# Antibody side chains at a helix and loop surface of ZapA

The target was the cell division protein ZapA from Ferrimonas, possibly a single domain of it. The site poses a problem of mixed chemistry: a helix bearing glutamine, histidine and lysine runs beside a short strand and loops with exposed leucines and charged groups. A binder has to cover the nonpolar patches without leaving their polar neighbours buried and unpaired.

Target sequence: MSPNTIEITLLERVYTVACPPGEEATLQQVAHQLNKRFLELKQRNALLSIDQLAVMASLNLTHELMSLEARTAREAQERTKKIQALENAIEQALCKRELKQPKWVESGSESQ

Starting antibody Fv: VH: QVQLQQSDAELVKPGASVKISCKASGYTFTDFHMHWVKQKPEQGLEWIGYIDPEDGSTKYNEKFKGKATLTADKSSSTAYMQLNSLTSEDSAVYFCKMAGLNYWGQGTTLTVSS VL: DIVMTQSQKFMSTSLGNRVSVTCKASQNVYYYLAWFQQKPGQSPKTLIYSADTRLSGVPDRFTGSGSGTDFTLTINNVQSEDLAEYFCQQFQSVPFTFGGGTKLEIK

Modelled complex:
Amino acid sequence: MSPNTIEITLLERVYTVACPPGEEATLQQVAHQLNKRFLELKQRNALLSIDQLAVMASLNLTHELMSLEARTAREAQERTKKIQALENAIEQALCKRELKQPKWVESGSESQ
Amino acid sequence: QVQLQQSDAELVKPGASVKISCKASGYTFTDFHMHWVKQKPEQGLEWIGYIDPEDGSTKYNEKFKGKATLTADKSSSTAYMQLNSLTSEDSAVYFCKMAGLNYWGQGTTLTVSS
Amino acid sequence: DIVMTQSQKFMSTSLGNRVSVTCKASQNVYYYLAWFQQKPGQSPKTLIYSADTRLSGVPDRFTGSGSGTDFTLTINNVQSEDLAEYFCQQFQSVPFTFGGGTKLEIK
Repeated sequence: MSPNTIEITLLERVYTVACPPGEEATLQQVAHQLNKRFLELKQRNALLSIDQLAVMASLNLTHELMSLEARTAREAQERTKKIQALENAIEQALCKRELKQPKWVESGSESQ
Repeated sequence: QVQLQQSDAELVKPGASVKISCKASGYTFTDFHMHWVKQKPEQGLEWIGYIDPEDGSTKYNEKFKGKATLTADKSSSTAYMQLNSLTSEDSAVYFCKMAGLNYWGQGTTLTVSS
Repeated sequence: DIVMTQSQKFMSTSLGNRVSVTCKASQNVYYYLAWFQQKPGQSPKTLIYSADTRLSGVPDRFTGSGSGTDFTLTINNVQSEDLAEYFCQQFQSVPFTFGGGTKLEIK
């Protein structure tokens, strides 16, 4: 009836949810992934109600999101450190190349 | 763990009515719809309808409206299907099936004799 | 009503082979499709839920794929116990219709 809603089915129960135009296929893919999570939980404990399945799935998703955010932040920080280290190495090489060509080659000695 | 135990086979005369039961255990009966399915040899499987045991609401395949009546008893965790005005076309195996995890009852054979 | 079509009513194969059972919906059912196995005299057993999700206890040689209108159940390394009839069912909209079934035989 409303052009801004769609029906999804979770463990064969139907829910009417808001859906922006053009997002129908995406929302159904999200429902499909959620069904997989519900099925996994229900198969481990058949006594879980739909409400308990929703709470448990939400906790797992929240934990996964927090873990991903932490990993992404660490990876961004490590990239920044590597960029700075490369900048420092390039700067050192440029200075070392200039000093090494006129002086270092002519003196020819190598200490330990 | 989950079990759907259906009532025994029935042999009945044309024009009679029968009530098939499906007792659920191992899960919360009111959390999931209970479906009913008809199977005849050579005609395959037909979906009859479902009941929501929480509030007693039903949905029927139009083909079975007037033929089948679905009810549920929360206190006994038992779903029922009544079939009315039986004819030879109603001879079949009938299954209950839990929504969600798709557990099936063992089937109840109905034979309508002359 | 959504018509579910299993175009092959019978399939024959040899042990160890790979077979594919197809199911076509007359309308978009997204991922709302299940696959069942039924041996003679037994109730159906659910193999695949939601197009591609194998239930616990189902051998991993059974896989489901597809979405929308075209679905496939694939049986790899067919075993003698796989002799059965296979059905699809859509649960997108009532009435929740079944395919006509595909009987698998081993030569």

All structures and binding effects reported here were computed, and none was measured. Binder residues carry H: for the heavy chain or L: for the light chain, target residues have no prefix, and numbering is sequential along each chain. Each mutant was made from, and compared with, the best design at that point, called the working design.

## The helix face and the L11–E12 loop

L:Y30M/L:D52R, in CDR-L1 and CDR-L2, ranked worse than the starting design. L:Y30 had rested on Q28, while L:D52 had formed a hydrogen bond to H32 and a salt bridge to K36. An arginine near that lysine could be repelled, but the mutant could not be placed reliably enough to examine its contacts.

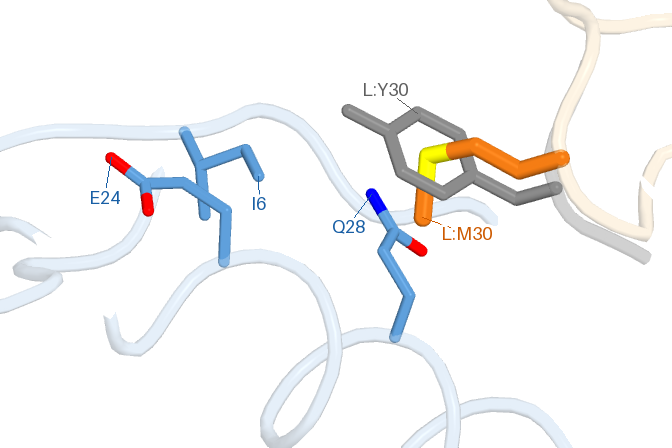
L:Y30M laid onto the earlier pose near I6, E24 and Q28, with the old side chain gray, the new one orange and target residues blue. Here and below, any dashes link polar atoms that lie close in one sampled model; the text counts only contacts that most of the models share.

H:T28I/L:Y30W was predicted to bind better and became the working design. In CDR-H1, threonine had only grazed L47, whereas isoleucine packed against L47 and S49. The tryptophan extended its position's contact from Q28 to E24 and A25. Both substitutions added nonpolar surface at the edges of the site, and either could account for the gain.

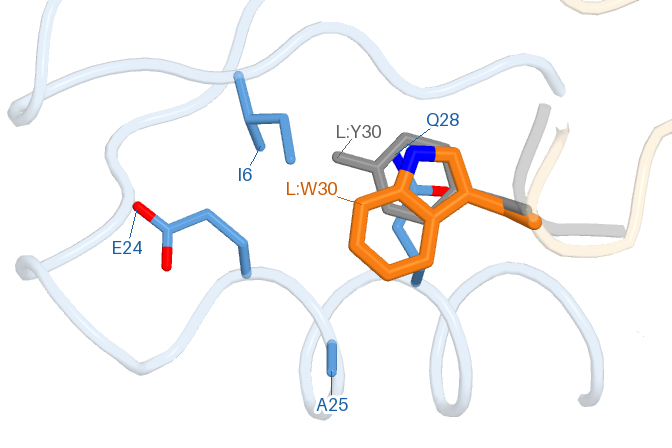
L:Y30W beside I6, E24, A25 and Q28.

With H:G100V/L:Y49W, predicted affinity was higher, and both substitutions were carried forward. Valine gave CDR-H3 a side chain against L11 and E12, where glycine had made little contact. In the framework, tryptophan gave up the tyrosine's hydrogen bond to E12 but lay against L11, N35 and L39. H:H33 also gained a backbone hydrogen bond to E12. Fuller coverage of the leucines probably helped.

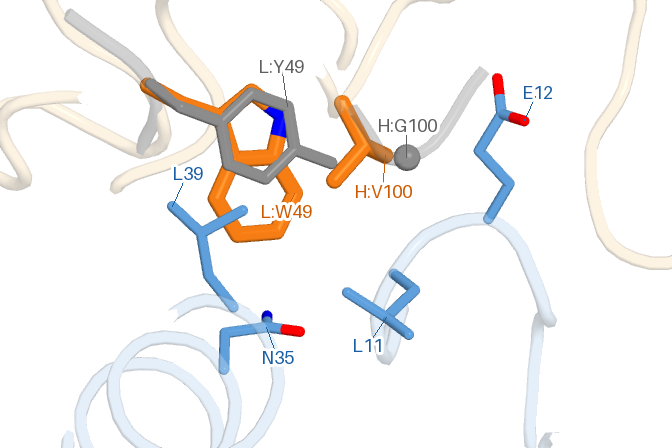
L:Y49W and H:G100V among L11, E12, N35 and L39.

## The heavy-chain loops and the margins of the site

The modelled interface improved with H:Y27D/H:D31N/H:F32Q/H:H33N, all in CDR-H1, and this mutant became the working design. H:N33 kept the backbone hydrogen bond to E12 and added one from its side chain, an amide being a good donor to a carboxylate. H:N31 traded a salt bridge with K42 for a hydrogen bond to the L47 backbone. H:Q32 stayed on K42 but left L11. H:D27 lost the tyrosine's packing on A46, which H:I28 and H:L101 now covered. The new hydrogen bonds may have outweighed these losses.

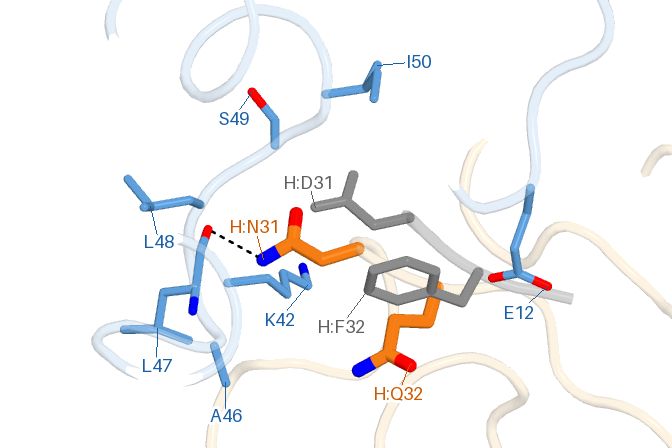
H:D31N and H:F32Q with E12, K42 and the loop from A46 to I50.

H:N33T/L:W30S ranked far worse. Threonine lost the asparagine's hydrogen bonds to E12, and neighbouring H:H35 lost its bond to the same glutamate. Serine reached Q28 but not E24 or A25. Polar pairing and surface coverage thus declined together, and their costs could not be separated.

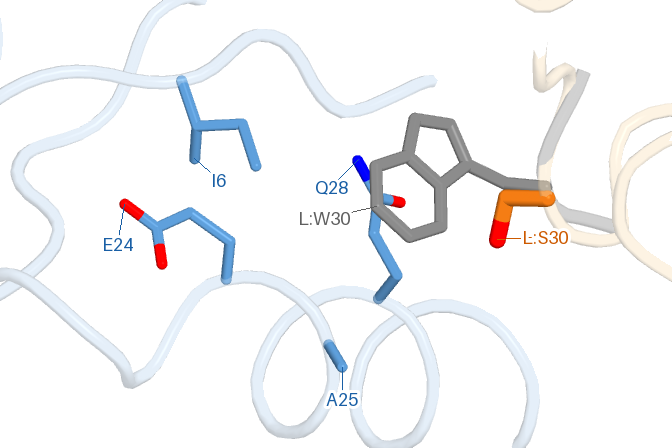
L:W30S near I6, E24, A25 and Q28.

H:D27A/H:L101I left predicted affinity about the same and was not adopted. Alanine, like aspartate, scarcely reached L47. In CDR-H3, isoleucine preserved the leucine's packing on K42 and A46, though not on Q43. An aliphatic side chain of equal size appeared sufficient to cover the lysine's hydrocarbon stem and the alanine.

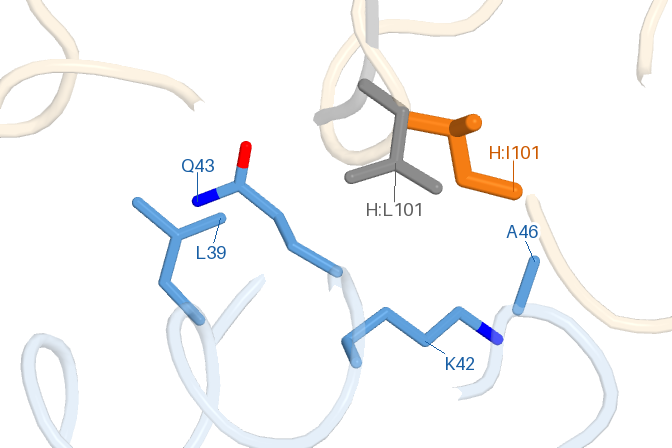
H:L101I with L39, K42, Q43 and A46.

The predicted effect of H:L101F/L:Y31N was strongly negative. Phenylalanine contacted the same residues as isoleucine had. In CDR-L1, asparagine formed a hydrogen bond to H32 but abandoned Q28 and Q29, which the tyrosine had also spanned. H:N33 lost its hydrogen bonds to E12 as well. Reduced helix coverage was a plausible cause, although the bulkier phenylalanine may also have displaced the heavy chain.

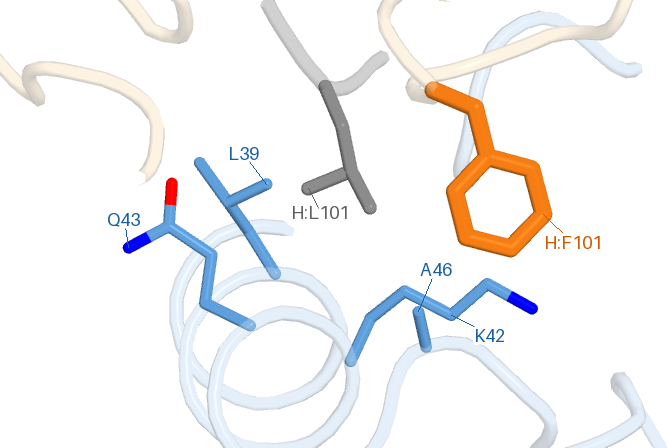
H:L101F against the segment bearing L39, K42, Q43 and A46.

H:I28M/L:S56Q ranked about level with the working design, which was retained. Methionine covered A46 and L47 as isoleucine had. In CDR-L2, glutamine added packing on Q43 without evident benefit. The existing hydrogen bond to Q43 came from the binder's backbone, which may explain why it survived the exchange.

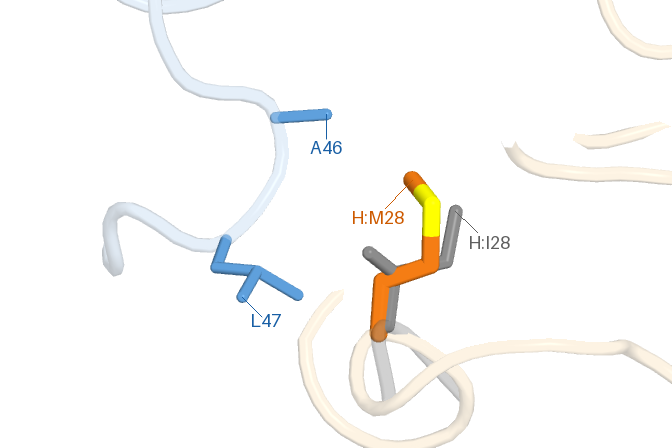
H:I28M beside A46 and L47.

Predicted affinity was lower for H:N31D/L:W30Y/L:W49Y/L:F96H, which restored three starting residues and altered CDR-L3. H:D31 regained the K42 salt bridge at the expense of the L47 backbone bond. L:Y49 kept L39 and formed a hydrogen bond to the L11 backbone, while L:Y30 lost E24 and A25. Neither residue at L:96 contacted the target consistently. The recovered polar contacts were apparently not enough to offset the other changes.

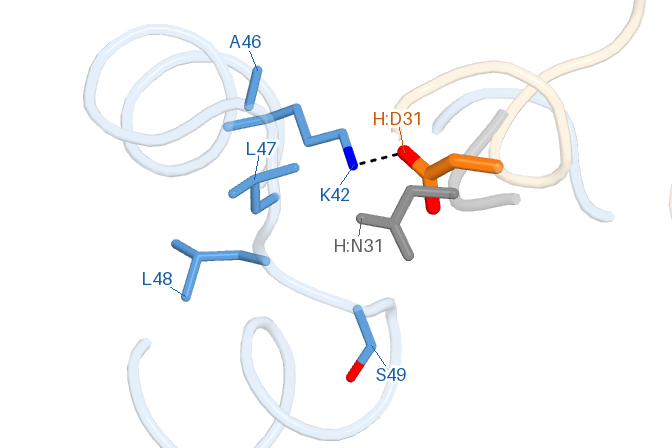
H:N31D near K42 and the loop from A46 to S49.

## The CDR-L1 aromatics and the R13 edge

H:V100L/H:L101R/L:Y31N/L:Y32F was predicted to bind far worse. No dependable pose emerged, so only the earlier contacts could guide interpretation. L:Y32 had formed hydrogen bonds to Q28 and the T9 backbone, which phenylalanine cannot make without a hydroxyl. The mutant also shrank L:31 on the helix, enlarged H:100 beside L11 and introduced a positive charge near K42.

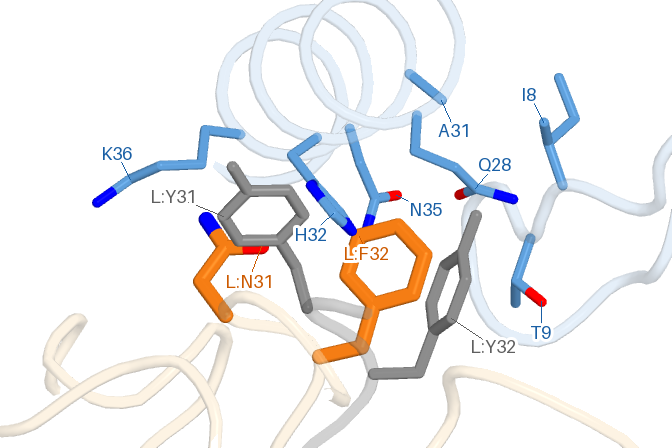
L:Y32F and L:Y31N with T9, Q28, H32 and neighbouring target residues.

For H:D27I/L:W30T, the modelled interface deteriorated. Isoleucine only brushed A46 and L47. Threonine lost E24 and A25 and hardly reached Q28, and adjacent L:Y31 also came away from Q28. Together with the serine and tyrosine mutants, this suggested that the broad indole ring suited this end of the helix.

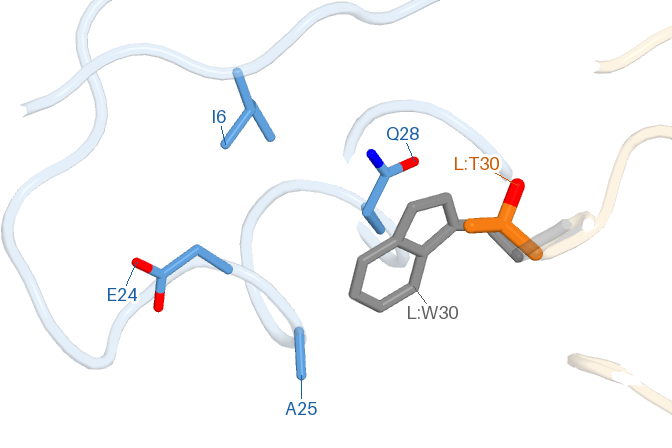
L:W30T with I6, E24, A25 and Q28.

H:D52V/L:Y31D ranked worse, and its pose shifted. In CDR-H2, valine packed on R13, which aspartate had scarcely touched in the working design. L:D31 formed a hydrogen bond to H32 and packed on K36 but left Q28 and Q29, while H:N33 exchanged its E12 hydrogen bonds for one to that residue's backbone. As with asparagine, a bond to H32 did not seem to replace the tyrosine's reach.

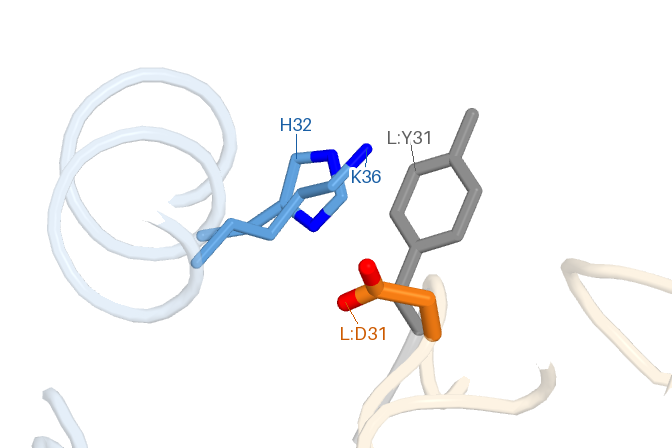
L:Y31D near H32 and K36, with the old binder laid onto the new pose.

L:Y31L/L:Y32R/L:S50N/L:S56T had a large negative predicted effect. Leucine covered only H32, and arginine formed hydrogen bonds to Q28 but lost T9. In CDR-L2, L:N50 added contacts with H32, and L:T56 added a side-chain bond to Q43. These gains apparently could not compensate for removing both tyrosines, including the one linking strand and helix.

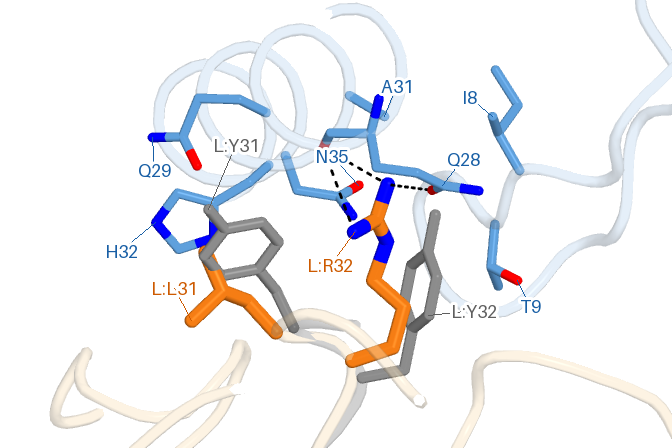
L:Y32R and L:Y31L among T9, Q28, Q29 and H32.

Predicted affinity was also much lower with H:V100A/L:Y32Q. Alanine made a backbone hydrogen bond to E12 but lost the valine's packing on L11 and E12. Glutamine held T9 and lost Q28, the converse of arginine. H:K97 gained a salt bridge to E12 as H:N33 lost its bonds there. The result was consistent with a need to engage T9 and Q28 together.

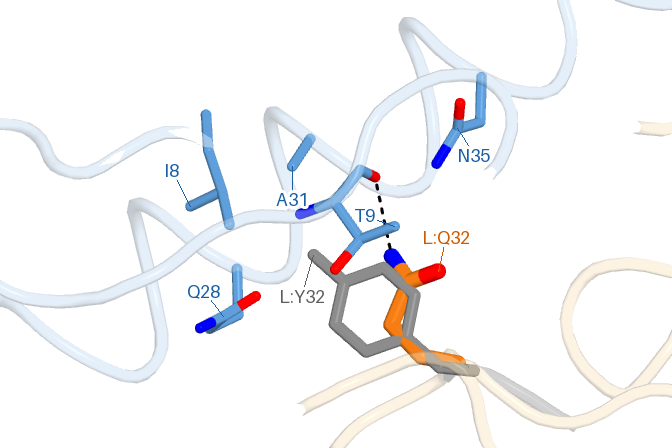
L:Y32Q with I8, T9, Q28, A31 and N35.

H:N31F/H:D52L made essentially no difference to the ranking and was not kept. Phenylalanine replaced the L47 backbone bond with packing on S49, and leucine remained marginal to R13. H:E54 gained a salt bridge to R13, while H:N33 lost its backbone bond to E12. Gains and losses may have balanced.

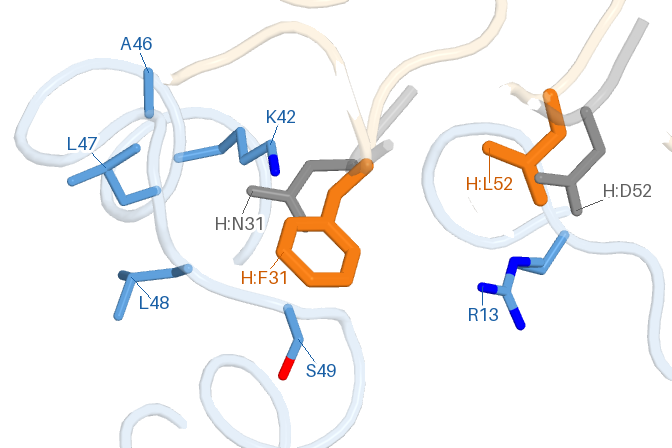
H:N31F and H:D52L with R13, K42, L47 and S49.

H:I28G/L:Y32W was predicted to bind much worse. Glycine gave up the packing on A46 and L47. Tryptophan touched T9, A31, H32 and N35 and kept a hydrogen bond to Q28, but lost the one to the T9 backbone. H:V100 also left E12. The larger ring may have fitted poorly despite its broader contact, though the glycine could equally have been responsible.

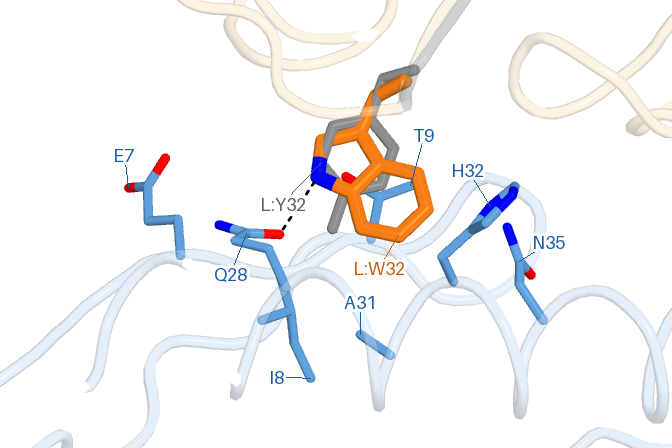
L:Y32W between the E7–T9 segment and Q28, A31, H32 and N35.

## CDR-H3 and the H32 contact

The modelled interface deteriorated sharply with H:L101V/L:D52Y. The shorter valine lost K42, Q43 and A46 and only grazed L39. Tyrosine packed on H32 without the aspartate's hydrogen bond, and H:N33 lost its side-chain bond to E12. The contrast with isoleucine suggested that reach mattered at H:101, although the light-chain substitution confounded the comparison.

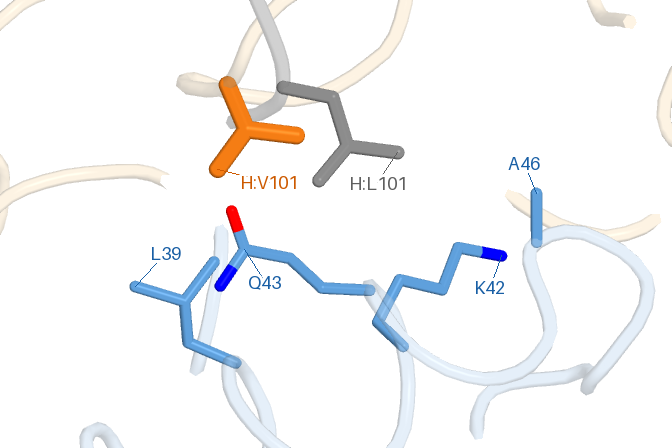
H:L101V near L39, K42, Q43 and A46.

H:V100T/L:D52A ranked far worse. Threonine preserved the packing on L11 and E12 but brought a hydroxyl into a partly nonpolar setting. Alanine made no stable target contact, so the H32 hydrogen bond was lost. H:K97 again paired with E12 while H:N33 lost its bonds, an arrangement that did not appear to be an adequate substitute.

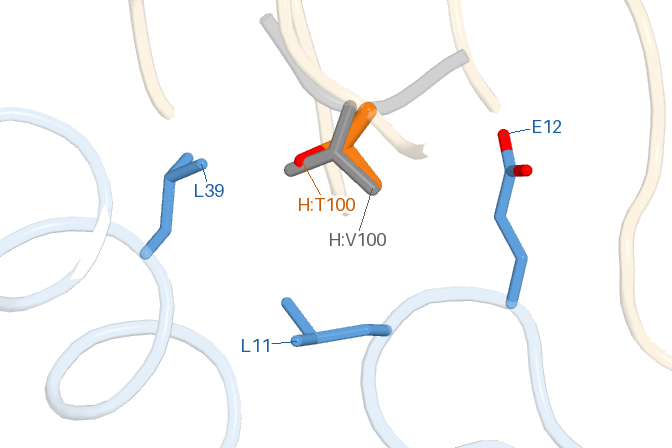
H:V100T with L11, E12 and L39.

## What the site asks of a binder

The best design overall carried H:Y27D/H:T28I/H:D31N/H:F32Q/H:H33N/H:G100V/L:Y30W/L:Y49W. It ranked far better than the start, and its interface was predicted with moderate confidence.

Final sequence: VH: QVQLQQSDAELVKPGASVKISCKASGDIFTNQNMHWVKQKPEQGLEWIGYIDPEDGSTKYNEKFKGKATLTADKSSSTAYMQLNSLTSEDSAVYFCKMAVLNYWGQGTTLTVSS VL: DIVMTQSQKFMSTSLGNRVSVTCKASQNVWYYLAWFQQKPGQSPKTLIWSADTRLSGVPDRFTGSGSGTDFTLTINNVQSEDLAEYFCQQFQSVPFTFGGGTKLEIK

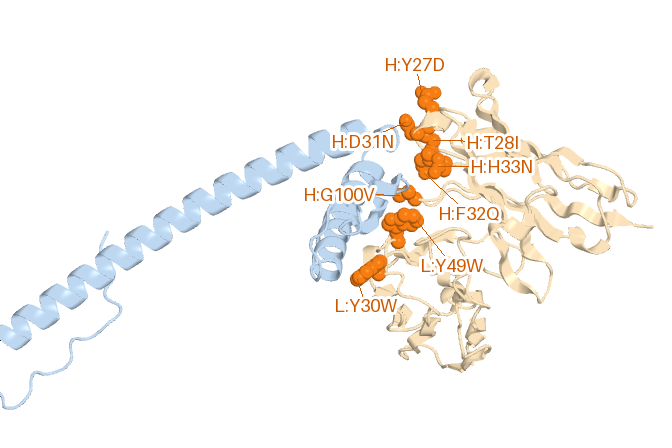
The final complex, with the target pale blue, the binder pale orange and side chains that differ from the start as orange spheres.

No substitution was tested alone, so the preferences at individual positions are inferences. Along the helix, the predictions favoured broad aromatic coverage: L:W30 over E24, A25 and Q28, L:Y31 over Q28, Q29 and H32, and L:W49 on L39. They favoured tyrosine at L:32, bonded to both Q28 and the T9 backbone, and small polar partners for H32 at L:S50 and L:D52.

On the heavy chain, the models preferred the hydrogen-bond donors H:N33 and H:H35 for E12, with a compact nonpolar valine at H:100 against L11. Leucine or isoleucine suited K42 and A46 at H:101, and isoleucine or methionine suited A46 and L47 at H:28. Positions H:27, H:31, H:52 and L:56 tolerated some variation.

The predictions argued against shrinking the CDR-L1 aromatics, replacing L:Y32 or L:D52, and disturbing the hydrogen bonds around E12. They also gave no support for trading these contacts for salt bridges or extra packing at the edge of the site.